# Substitutions in an antibody Fv against an aryl carrier domain

The binder covered a patch of helices and loops on an aryl carrier domain-containing protein from Mycobacteriales, a surface that mixed nonpolar side chains with serines and charged residues. Every structure and binding effect described here was computed, and none was measured.

Target: MTASQPDSLTVERIRADIAAALDCSVGDLTRQVVLLDCGLDSMRLVMLVEDWRAAGFDVDFFRLSELSTLGEWEDELASLQG

Starting Fv: VH: QVQLQQSGPGLVKPSGTLSLTCAVSGAPLGFAYLYSWVRQSPGRGLEWIGGILAGGIAYYSPSLKSRVTMSVDQPKNQFSLHLTSVTAADTAVYYCARQGSSSAYWGQGTLVTVSS VL: DIQLTQSPSSLSVSVGDRVTITCRASQAIYKRLAWYQQKPGKAPKLLLYAADNLQSGVPSRFSGSGSGTDFTLTISSLQPEDFATYYCQHVDTISFFGGGTKVEIK

Computed backbone of the complex, before any changes:
Amino acid sequence: MTASQPDSLTVERIRADIAAALDCSVGDLTRQVVLLDCGLDSMRLVMLVEDWRAAGFDVDFFRLSELSTLGEWEDELASLQG
Amino acid sequence: QVQLQQSGPGLVKPSGTLSLTCAVSGAPLGFAYLYSWVRQSPGRGLEWIGGILAGGIAYYSPSLKSRVTMSVDQPKNQFSLHLTSVTAADTAVYYCARQGSSSAYWGQGTLVTVSS
Amino acid sequence: DIQLTQSPSSLSVSVGDRVTITCRASQAIYKRLAWYQQKPGKAPKLLLYAADNLQSGVPSRFSGSGSGTDFTLTISSLQPEDFATYYCQHVDTISFFGGGTKVEIK
Repeated sequence: MTASQPDSLTVERIRADIAAALDCSVGDLTRQVVLLDCGLDSMRLVMLVEDWRAAGFDVDFFRLSELSTLGEWEDELASLQG
Repeated sequence: QVQLQQSGPGLVKPSGTLSLTCAVSGAPLGFAYLYSWVRQSPGRGLEWIGGILAGGIAYYSPSLKSRVTMSVDQPKNQFSLHLTSVTAADTAVYYCARQGSSSAYWGQGTLVTVSS
Repeated sequence: DIQLTQSPSSLSVSVGDRVTITCRASQAIYKRLAWYQQKPGKAPKLLLYAADNLQSGVPSRFSGSGSGTDFTLTISSLQPEDFATYYCQHVDTISFFGGGTKVEIK
């Protein structure tokens, strides 16, 4: 691998990770999308949280699980990056 | 209003299996919650045993992990605890709970005594 | 494993006193901490979530502070109904409780 992974959780990375976990196109993701309507379930949520924690982001499972839209997730994840 | 009602035997023989069930009323088992078991021995503090998601993924206290299993029955709106190879040290009041980010609902508690 | 150390283990106090209870985590847990009140024979009652957010119906004399490893529960002016045992809890998919603080009448 010739490039290192960035240390930030950008909107672009968040959407790419969610698209991969939900098996959907990143182009279909907007801030208004309700993630449960796009196939989010408890297993996919746990996988995303664990992957982001492994990458060094202190993501809160309970906090994310109460949010419904991609925009809400993006705002919460941005707040972790200080 | 969410209510949690516990059931199961209050007396278990040493080396046996402690089995408890928690029935949830007022809402279906929700995606956003951990359905947990907590115990409290006489004169001691609260000890988290473990929790299970509605989808069936379970997390267990490292100290009890080898003896505990949990399950969820979505059609019955119930979740259950099984603790194997019990000793007198497992005598406690057992609580079930639904843990969310900003809420927690608790069952009534069941005193389980491990005695011959 | 995360350990939570509560102090003190007990307090003898009078109505009207300011009560401060501390909880220290063995590693950073950010704000993933709850405070509970428990009276004898009753299930625990959630007081605060996410370190400093007051649960609905809990009196404003209860407050919380802290982030990372050091957390505080404060009762600004103790009332007769506040004599109880208080627990902190690290709230994650794997969870732990502190050892408890018994607040007794003097």

Numbering ran sequentially along each chain. Binder residues are marked heavy or light, and all others belong to the target.

Initially the heavy chain covered the region from L36 to L45 and reached S65 and E66. The light chain faced R53, D58 and D60, and both chains met F61 and F62. A script made each trial's substitutions in the template, the best design up to that point.

## Trial 1: heavy L53->Y

The heavy L53->Y variant was predicted to bind far more weakly than the template. The leucine, in CDR-H2, had rested against S42 and F61. With tyrosine the complex could not be placed reliably, so the new contacts were unknown. The rigid ring may have been a poor fit for the leucine's space.

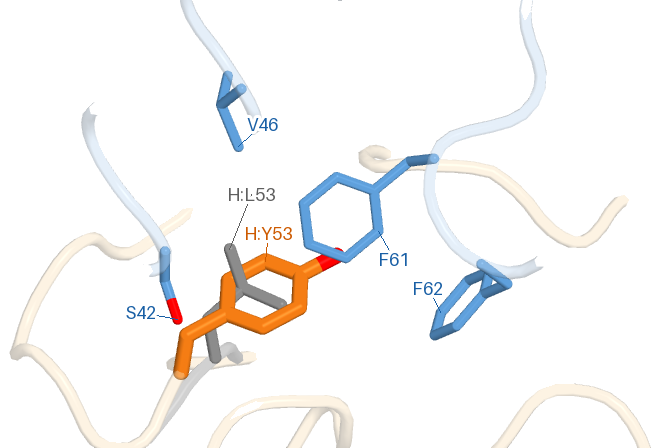
Heavy L53->Y near target S42, V46, F61 and F62, with the old side chain gray, the new one orange and target residues blue. These views use one predicted model apiece and draw its polar contacts as dashes; the text counts only contacts that most of the models share.

## Trial 2: heavy A54->F + heavy I57->L

In simulations, the heavy A54->F + heavy I57->L variant was predicted to bind far more favorably than the template. In CDR-H2, the alanine had lacked any lasting target contact, and the phenylalanine only grazed S42. The isoleucine had lain against M43, while the leucine brushed M43 and V46. Heavy A32 lost its backbone hydrogen bond to S65, and heavy Q99 left F62. These contacts did not explain the gain, and neither substitution could be credited alone. Both entered the template.

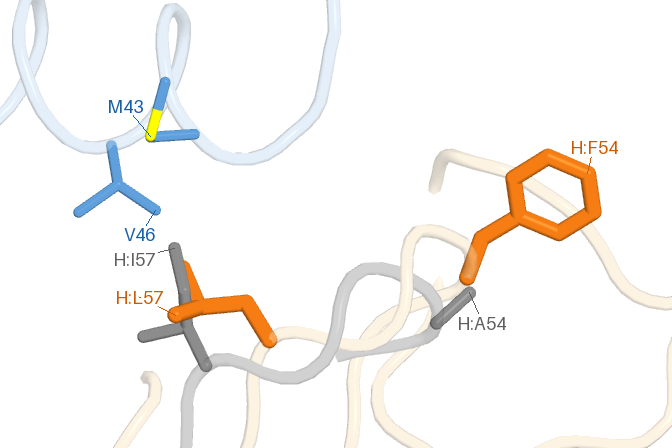
Heavy A54->F + heavy I57->L with target M43 and V46.

## Trial 3: heavy L53->N + heavy S101->H

Our model estimated that heavy L53->N + heavy S101->H diminished binding. The asparagine hydrogen-bonded to S42 but gave up the leucine's contact with F61. In CDR-H3, the histidine lay against F62, R63 and E66 without the serine's hydrogen bond to E66. Either loss could have mattered, even though the heavy A32 bond to S65 and the heavy Q99 contact with F62 returned. The template was unchanged.

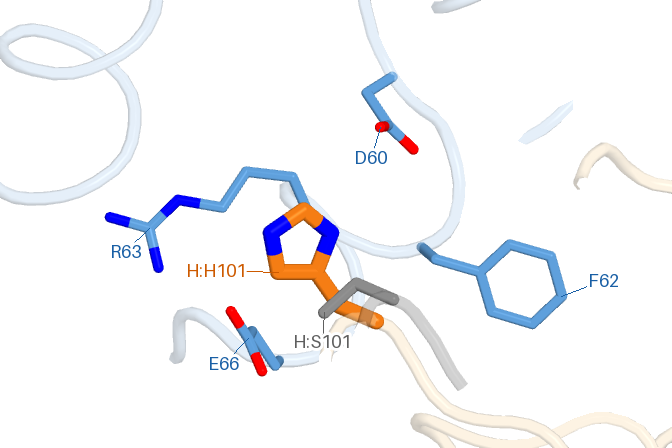
Heavy S101->H among target D60, F62, R63 and E66.

## Trial 4: light Y30->D

Set against the template, the light Y30->D variant was a much weaker predicted binder. The CDR-L1 tyrosine had leaned on D58, and its replacement put a negative charge beside that carboxylate. Repulsion, together with loss of the ring's contact, probably accounted for the drop. The tyrosine stayed.

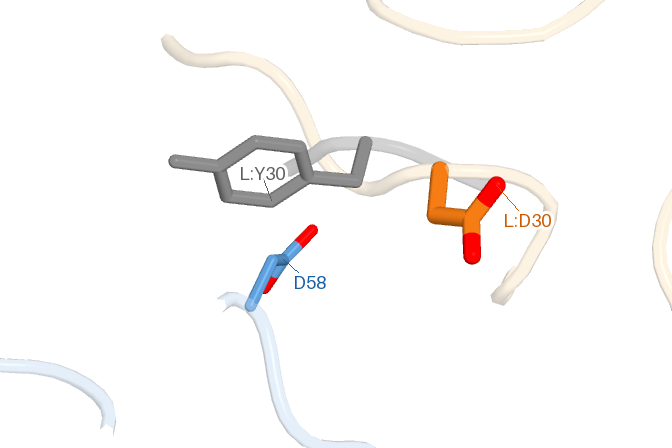
Light Y30->D beside target D58.

## Trial 5: light D92->W

Light D92->W was computed to be strongly unfavorable for binding. The CDR-L3 aspartate had formed a salt bridge with R53, which a bulky, neutral tryptophan could not reproduce. Losing it was a plausible cause, although the variant's modelled placement was too uncertain to yield contacts. The substitution was dropped.

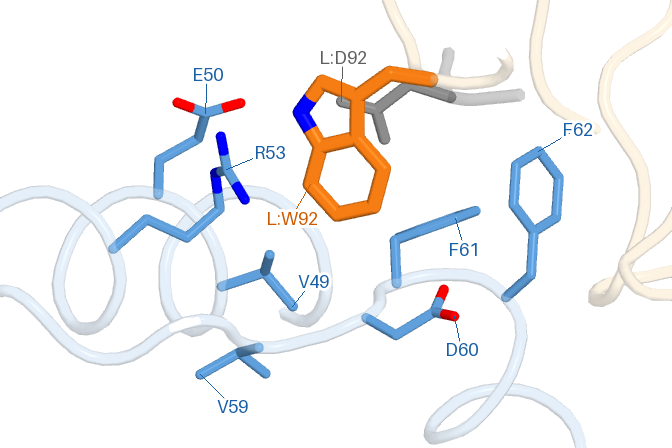
Light D92->W near target E50, R53, F61 and F62.

## Trial 6: heavy G55->D

For heavy G55->D, predicted binding to the target was higher. The CDR-H2 glycine had made only glancing contact with S42. The aspartate sat against that serine and hydrogen-bonded to both its side chain and its backbone, while heavy L57 settled onto S42 and M43. A carboxylate readily accepts bonds from hydroxyl and amide groups, and it may have anchored the loop here. The variant became the template.

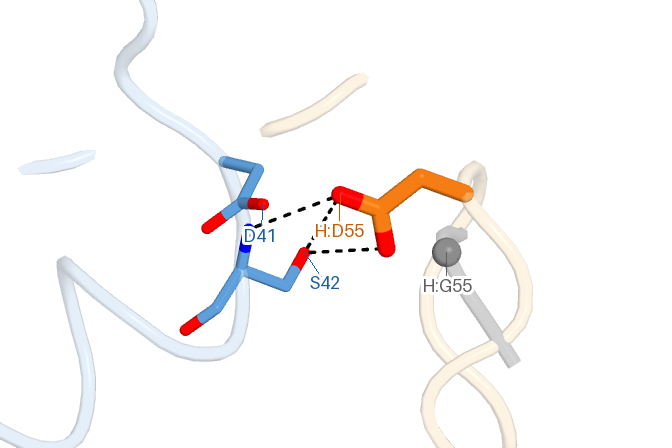
Heavy G55->D beside target D41 and S42.

## Trial 7: light Y30->G + light D92->Y

The light Y30->G + light D92->Y variant was expected to bind much more weakly than the template. Glycine left only a trace of the former contact with D58. The new tyrosine lay against R53 and F61 and hydrogen-bonded to E50, but the salt bridge was gone. The added contacts apparently could not offset the combined losses, and neither substitution was kept.

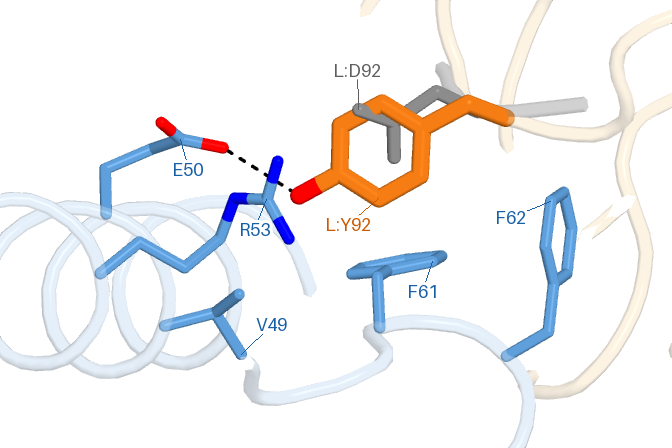
Light D92->Y among target V49, E50, R53, F61 and F62.

## Trial 8: heavy A32->P + heavy D55->G

The heavy A32->P + heavy D55->G variant was predicted to bind less favorably than the template. The CDR-H1 alanine had touched S65 and E66, whereas proline met only S65. The restored glycine lost the hydrogen bonds to S42 and merely skimmed M43. Heavy L34, L53 and L57 lost contact with F62, F61 and S42 respectively, while heavy Q99 gained F62 and heavy S101 pressed against E66. The decline was consistent with undoing trial 6, though the proline's share was unknown. The template stood.

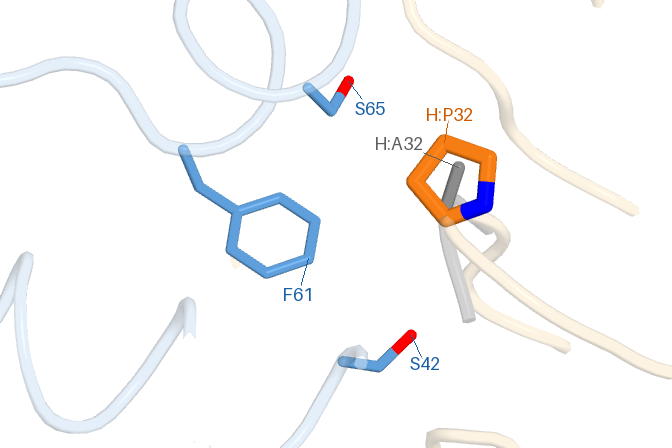
Heavy A32->P with target S42, F61 and S65, the old binder laid onto the new pose.

## Trial 9: heavy S101->N

Our model estimated that heavy S101->N left binding about the same. Like the serine, the asparagine touched F62 and hydrogen-bonded to E66, and it also lay against R63 and E66. Both side chains can donate a hydrogen bond to a carboxylate, which may have made them interchangeable. The serine was retained.

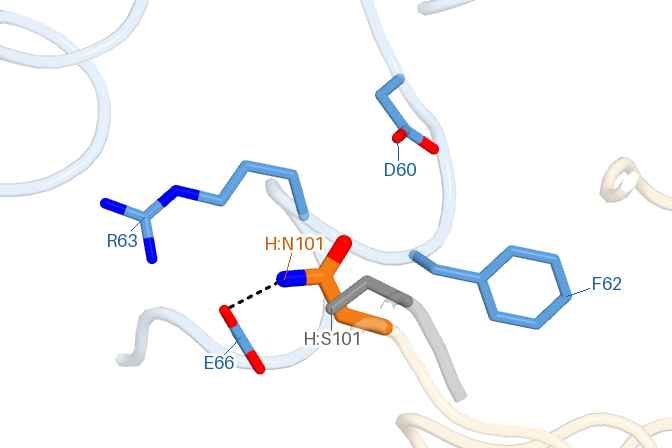
Heavy S101->N among target D60, F62, R63 and E66.

## Trial 10: light Y30->L + light R32->E

Beside the template, the light Y30->L + light R32->E variant was a far weaker binder in the model. Leucine preserved contact with D58. The CDR-L1 arginine had formed a salt bridge with D58 and rested on D60, despite the nearby positive charge of R53. Glutamate still touched D60, but lost the bridge and brought like charges together there. Charge reversal seemed the likelier cause, although it was not tested alone. Both substitutions were discarded.

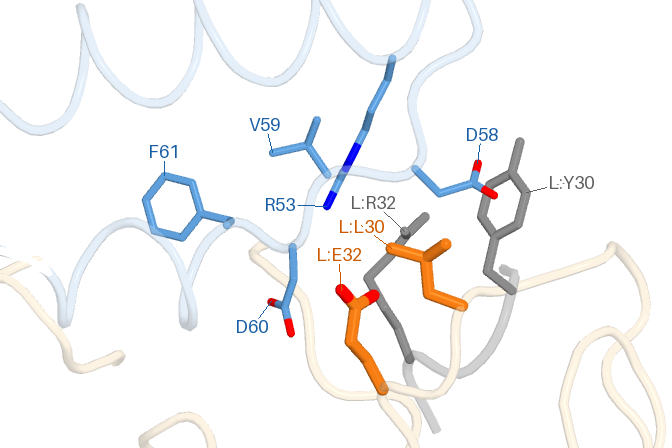
Light Y30->L + light R32->E facing target R53, D58 and D60.

## Trial 11: light V91->W + light D92->E

Light V91->W + light D92->E was predicted to be unfavorable for binding. In CDR-L3, tryptophan met F62 as valine had, and glutamate kept the salt bridge to R53. The contacts therefore offered no explanation, though either larger side chain might have fitted less comfortably. Neither was carried forward.

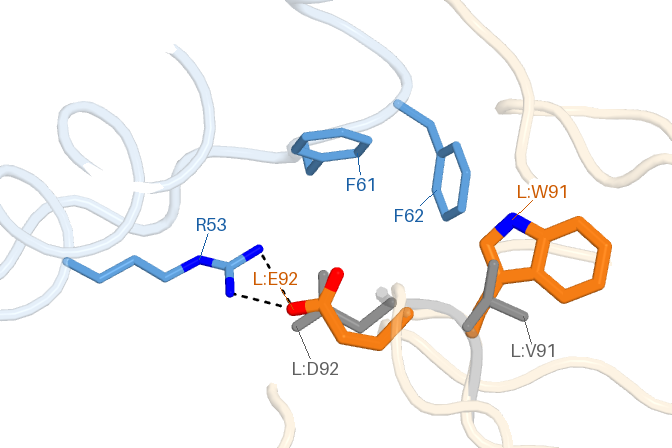
Light V91->W + light D92->E with target R53, F61 and F62.

## Trial 12: light T93->S

For light T93->S, computed binding was lower. The CDR-L3 threonine had rested against F61, whereas serine held no consistent contact with the target. Serine keeps the hydroxyl but lacks the methyl group, suggesting that nonpolar contact with the ring was what counted. The threonine remained.

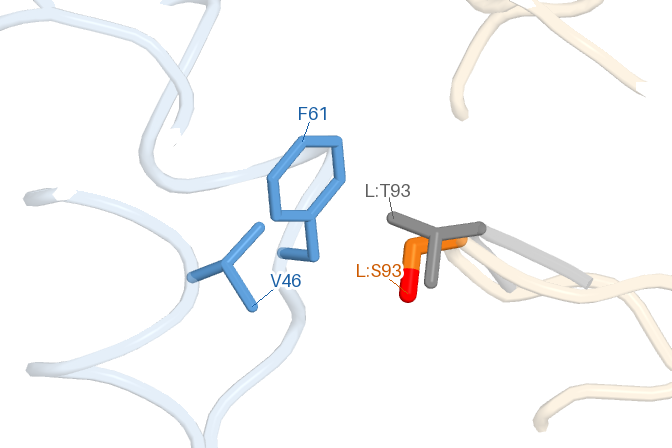
Light T93->S near target V46 and F61.

## Trial 13: heavy F31->Y + light T93->D

The heavy F31->Y + light T93->D variant was predicted to bind far less tightly than the template. In CDR-H1, tyrosine kept the phenylalanine's contacts with L36, L40, D41, L45 and S65 and added a hydrogen bond to the D41 backbone. The aspartate left F61 and only grazed F62. That loss echoed trial 12, but a hydroxyl among leucines could also have been costly. The pair was not adopted.

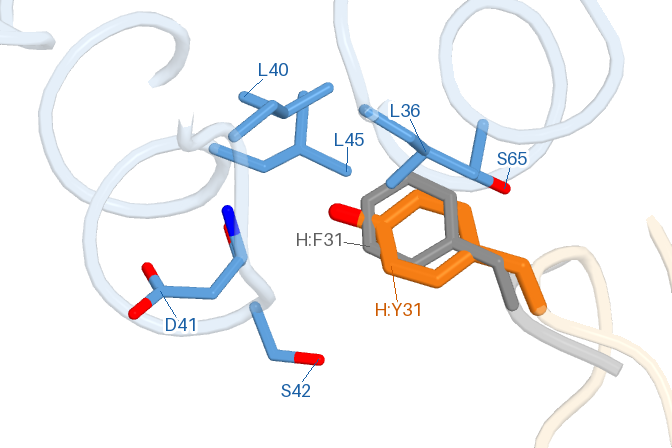
Heavy F31->Y among target L36, L40, D41, L45 and S65.

## Trial 14: light D92->S

In simulations, the light D92->S variant was computed to bind much less favorably than the template. The salt bridge vanished, and serine made only faint contact with R53 and F62. Since a small neutral residue fared badly, as the large tryptophan had, the missing charge was a better explanation than crowding alone. The aspartate was kept.

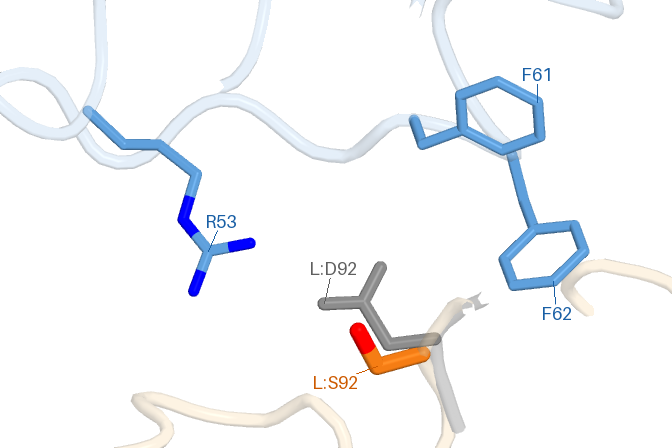
Light D92->S near target R53, F61 and F62.

## Trial 15: heavy F31->I

Our model estimated that heavy F31->I boosted binding. Isoleucine maintained the contacts with L36, L40, D41 and L45 but no longer reached S65. No new contact accounted for the gain, though a compact, branched side chain may have nested among the leucines better than a flat ring. The isoleucine joined the template.

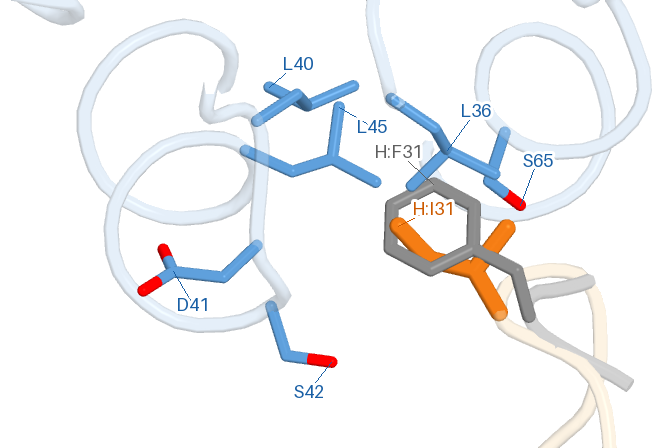
Heavy F31->I among target L36, L40, D41, L45 and S65.

## Trial 16: heavy A32->H + heavy L53->R

Compared with the template, the heavy A32->H + heavy L53->R variant was a much weaker predicted binder. Histidine kept the alanine's contact with E66 and formed backbone-mediated hydrogen bonding with S65. Arginine retained the leucine's contacts with S42 and F61 and hydrogen-bonded to S42. However, heavy I31 came away from L40, D41 and L45. One or both larger residues may have displaced it, at a cost the new bonds did not repay. The template was left as it was.

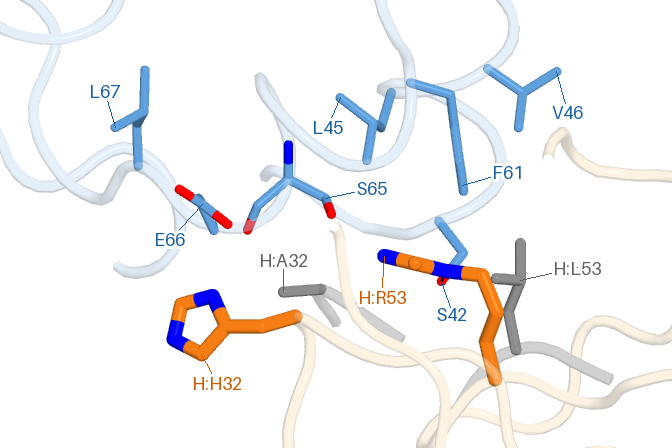
Heavy A32->H + heavy L53->R with target S42, L45, F61, S65 and E66.

## Trial 17: heavy A32->Q + light T93->L

Heavy A32->Q + light T93->L was computed to be roughly neutral for binding. Glutamine touched S65 and E66 as alanine had, while leucine preserved the F61 contact and also reached V46. Heavy L57 lost S42 and M43, and heavy S101 lost R63, so gains and losses may have cancelled. Neither substitution was taken up.

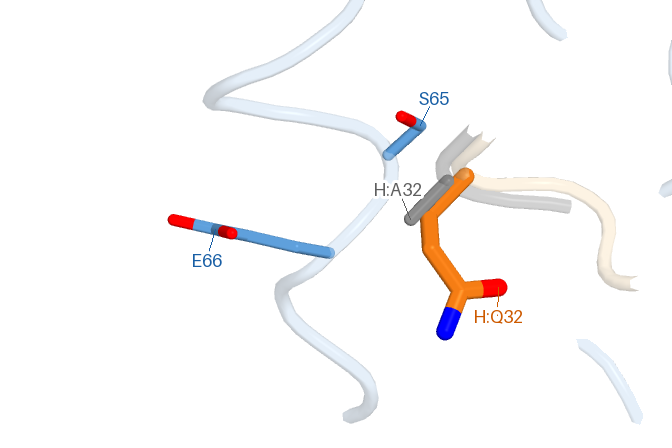
Heavy A32->Q beside target S65 and E66.

## The final design and what the target favored

The best design came from trial 15 and carried heavy F31->I + heavy A54->F + heavy G55->D + heavy I57->L, with the light chain unchanged. It was predicted to bind far better than the starting Fv, and its interface was modelled with confidence.

Final Fv: VH: QVQLQQSGPGLVKPSGTLSLTCAVSGAPLGIAYLYSWVRQSPGRGLEWIGGILFDGLAYYSPSLKSRVTMSVDQPKNQFSLHLTSVTAADTAVYYCARQGSSSAYWGQGTLVTVSS VL: DIQLTQSPSSLSVSVGDRVTITCRASQAIYKRLAWYQQKPGKAPKLLLYAADNLQSGVPSRFSGSGSGTDFTLTISSLQPEDFATYYCQHVDTISFFGGGTKVEIK

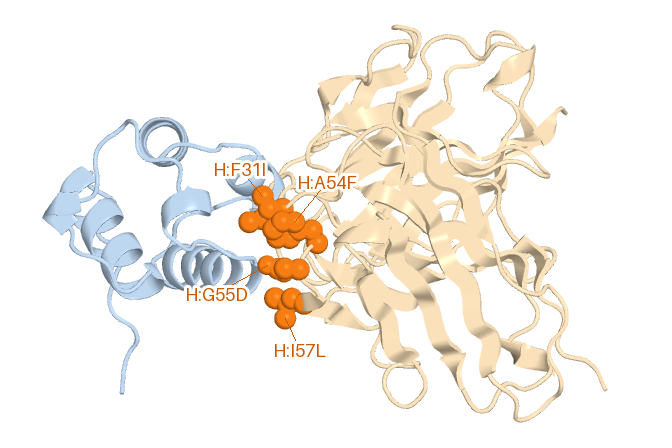
The final complex, with the target pale blue, the binder pale orange and the side chains that differ from the start as orange spheres.

On the heavy chain, the predictions favored isoleucine over phenylalanine at position 31, among L36, L40 and L45, and an aspartate at 55 to hydrogen-bond with S42. Heavy F54 and L57 were favored as a pair. Heavy 53 did best as leucine against F61, and heavy 101 accepted serine or asparagine as a donor to E66. Heavy L34 and light V91 covered F62, though neither was varied alone.

On the light chain, the predictions favored complementary charges, with an aspartate at 92 facing R53 and, less directly tested, an arginine at 32 facing D58. They also favored tyrosine at light 30 and enough nonpolar surface at light 93 to meet F61.

The predictions argued against placing acids beside D58 or D60, removing the charge opposite R53, and putting a large or polar residue at heavy 53. Extra hydrogen bonds did not rescue variants that gave up a salt bridge or nonpolar contact.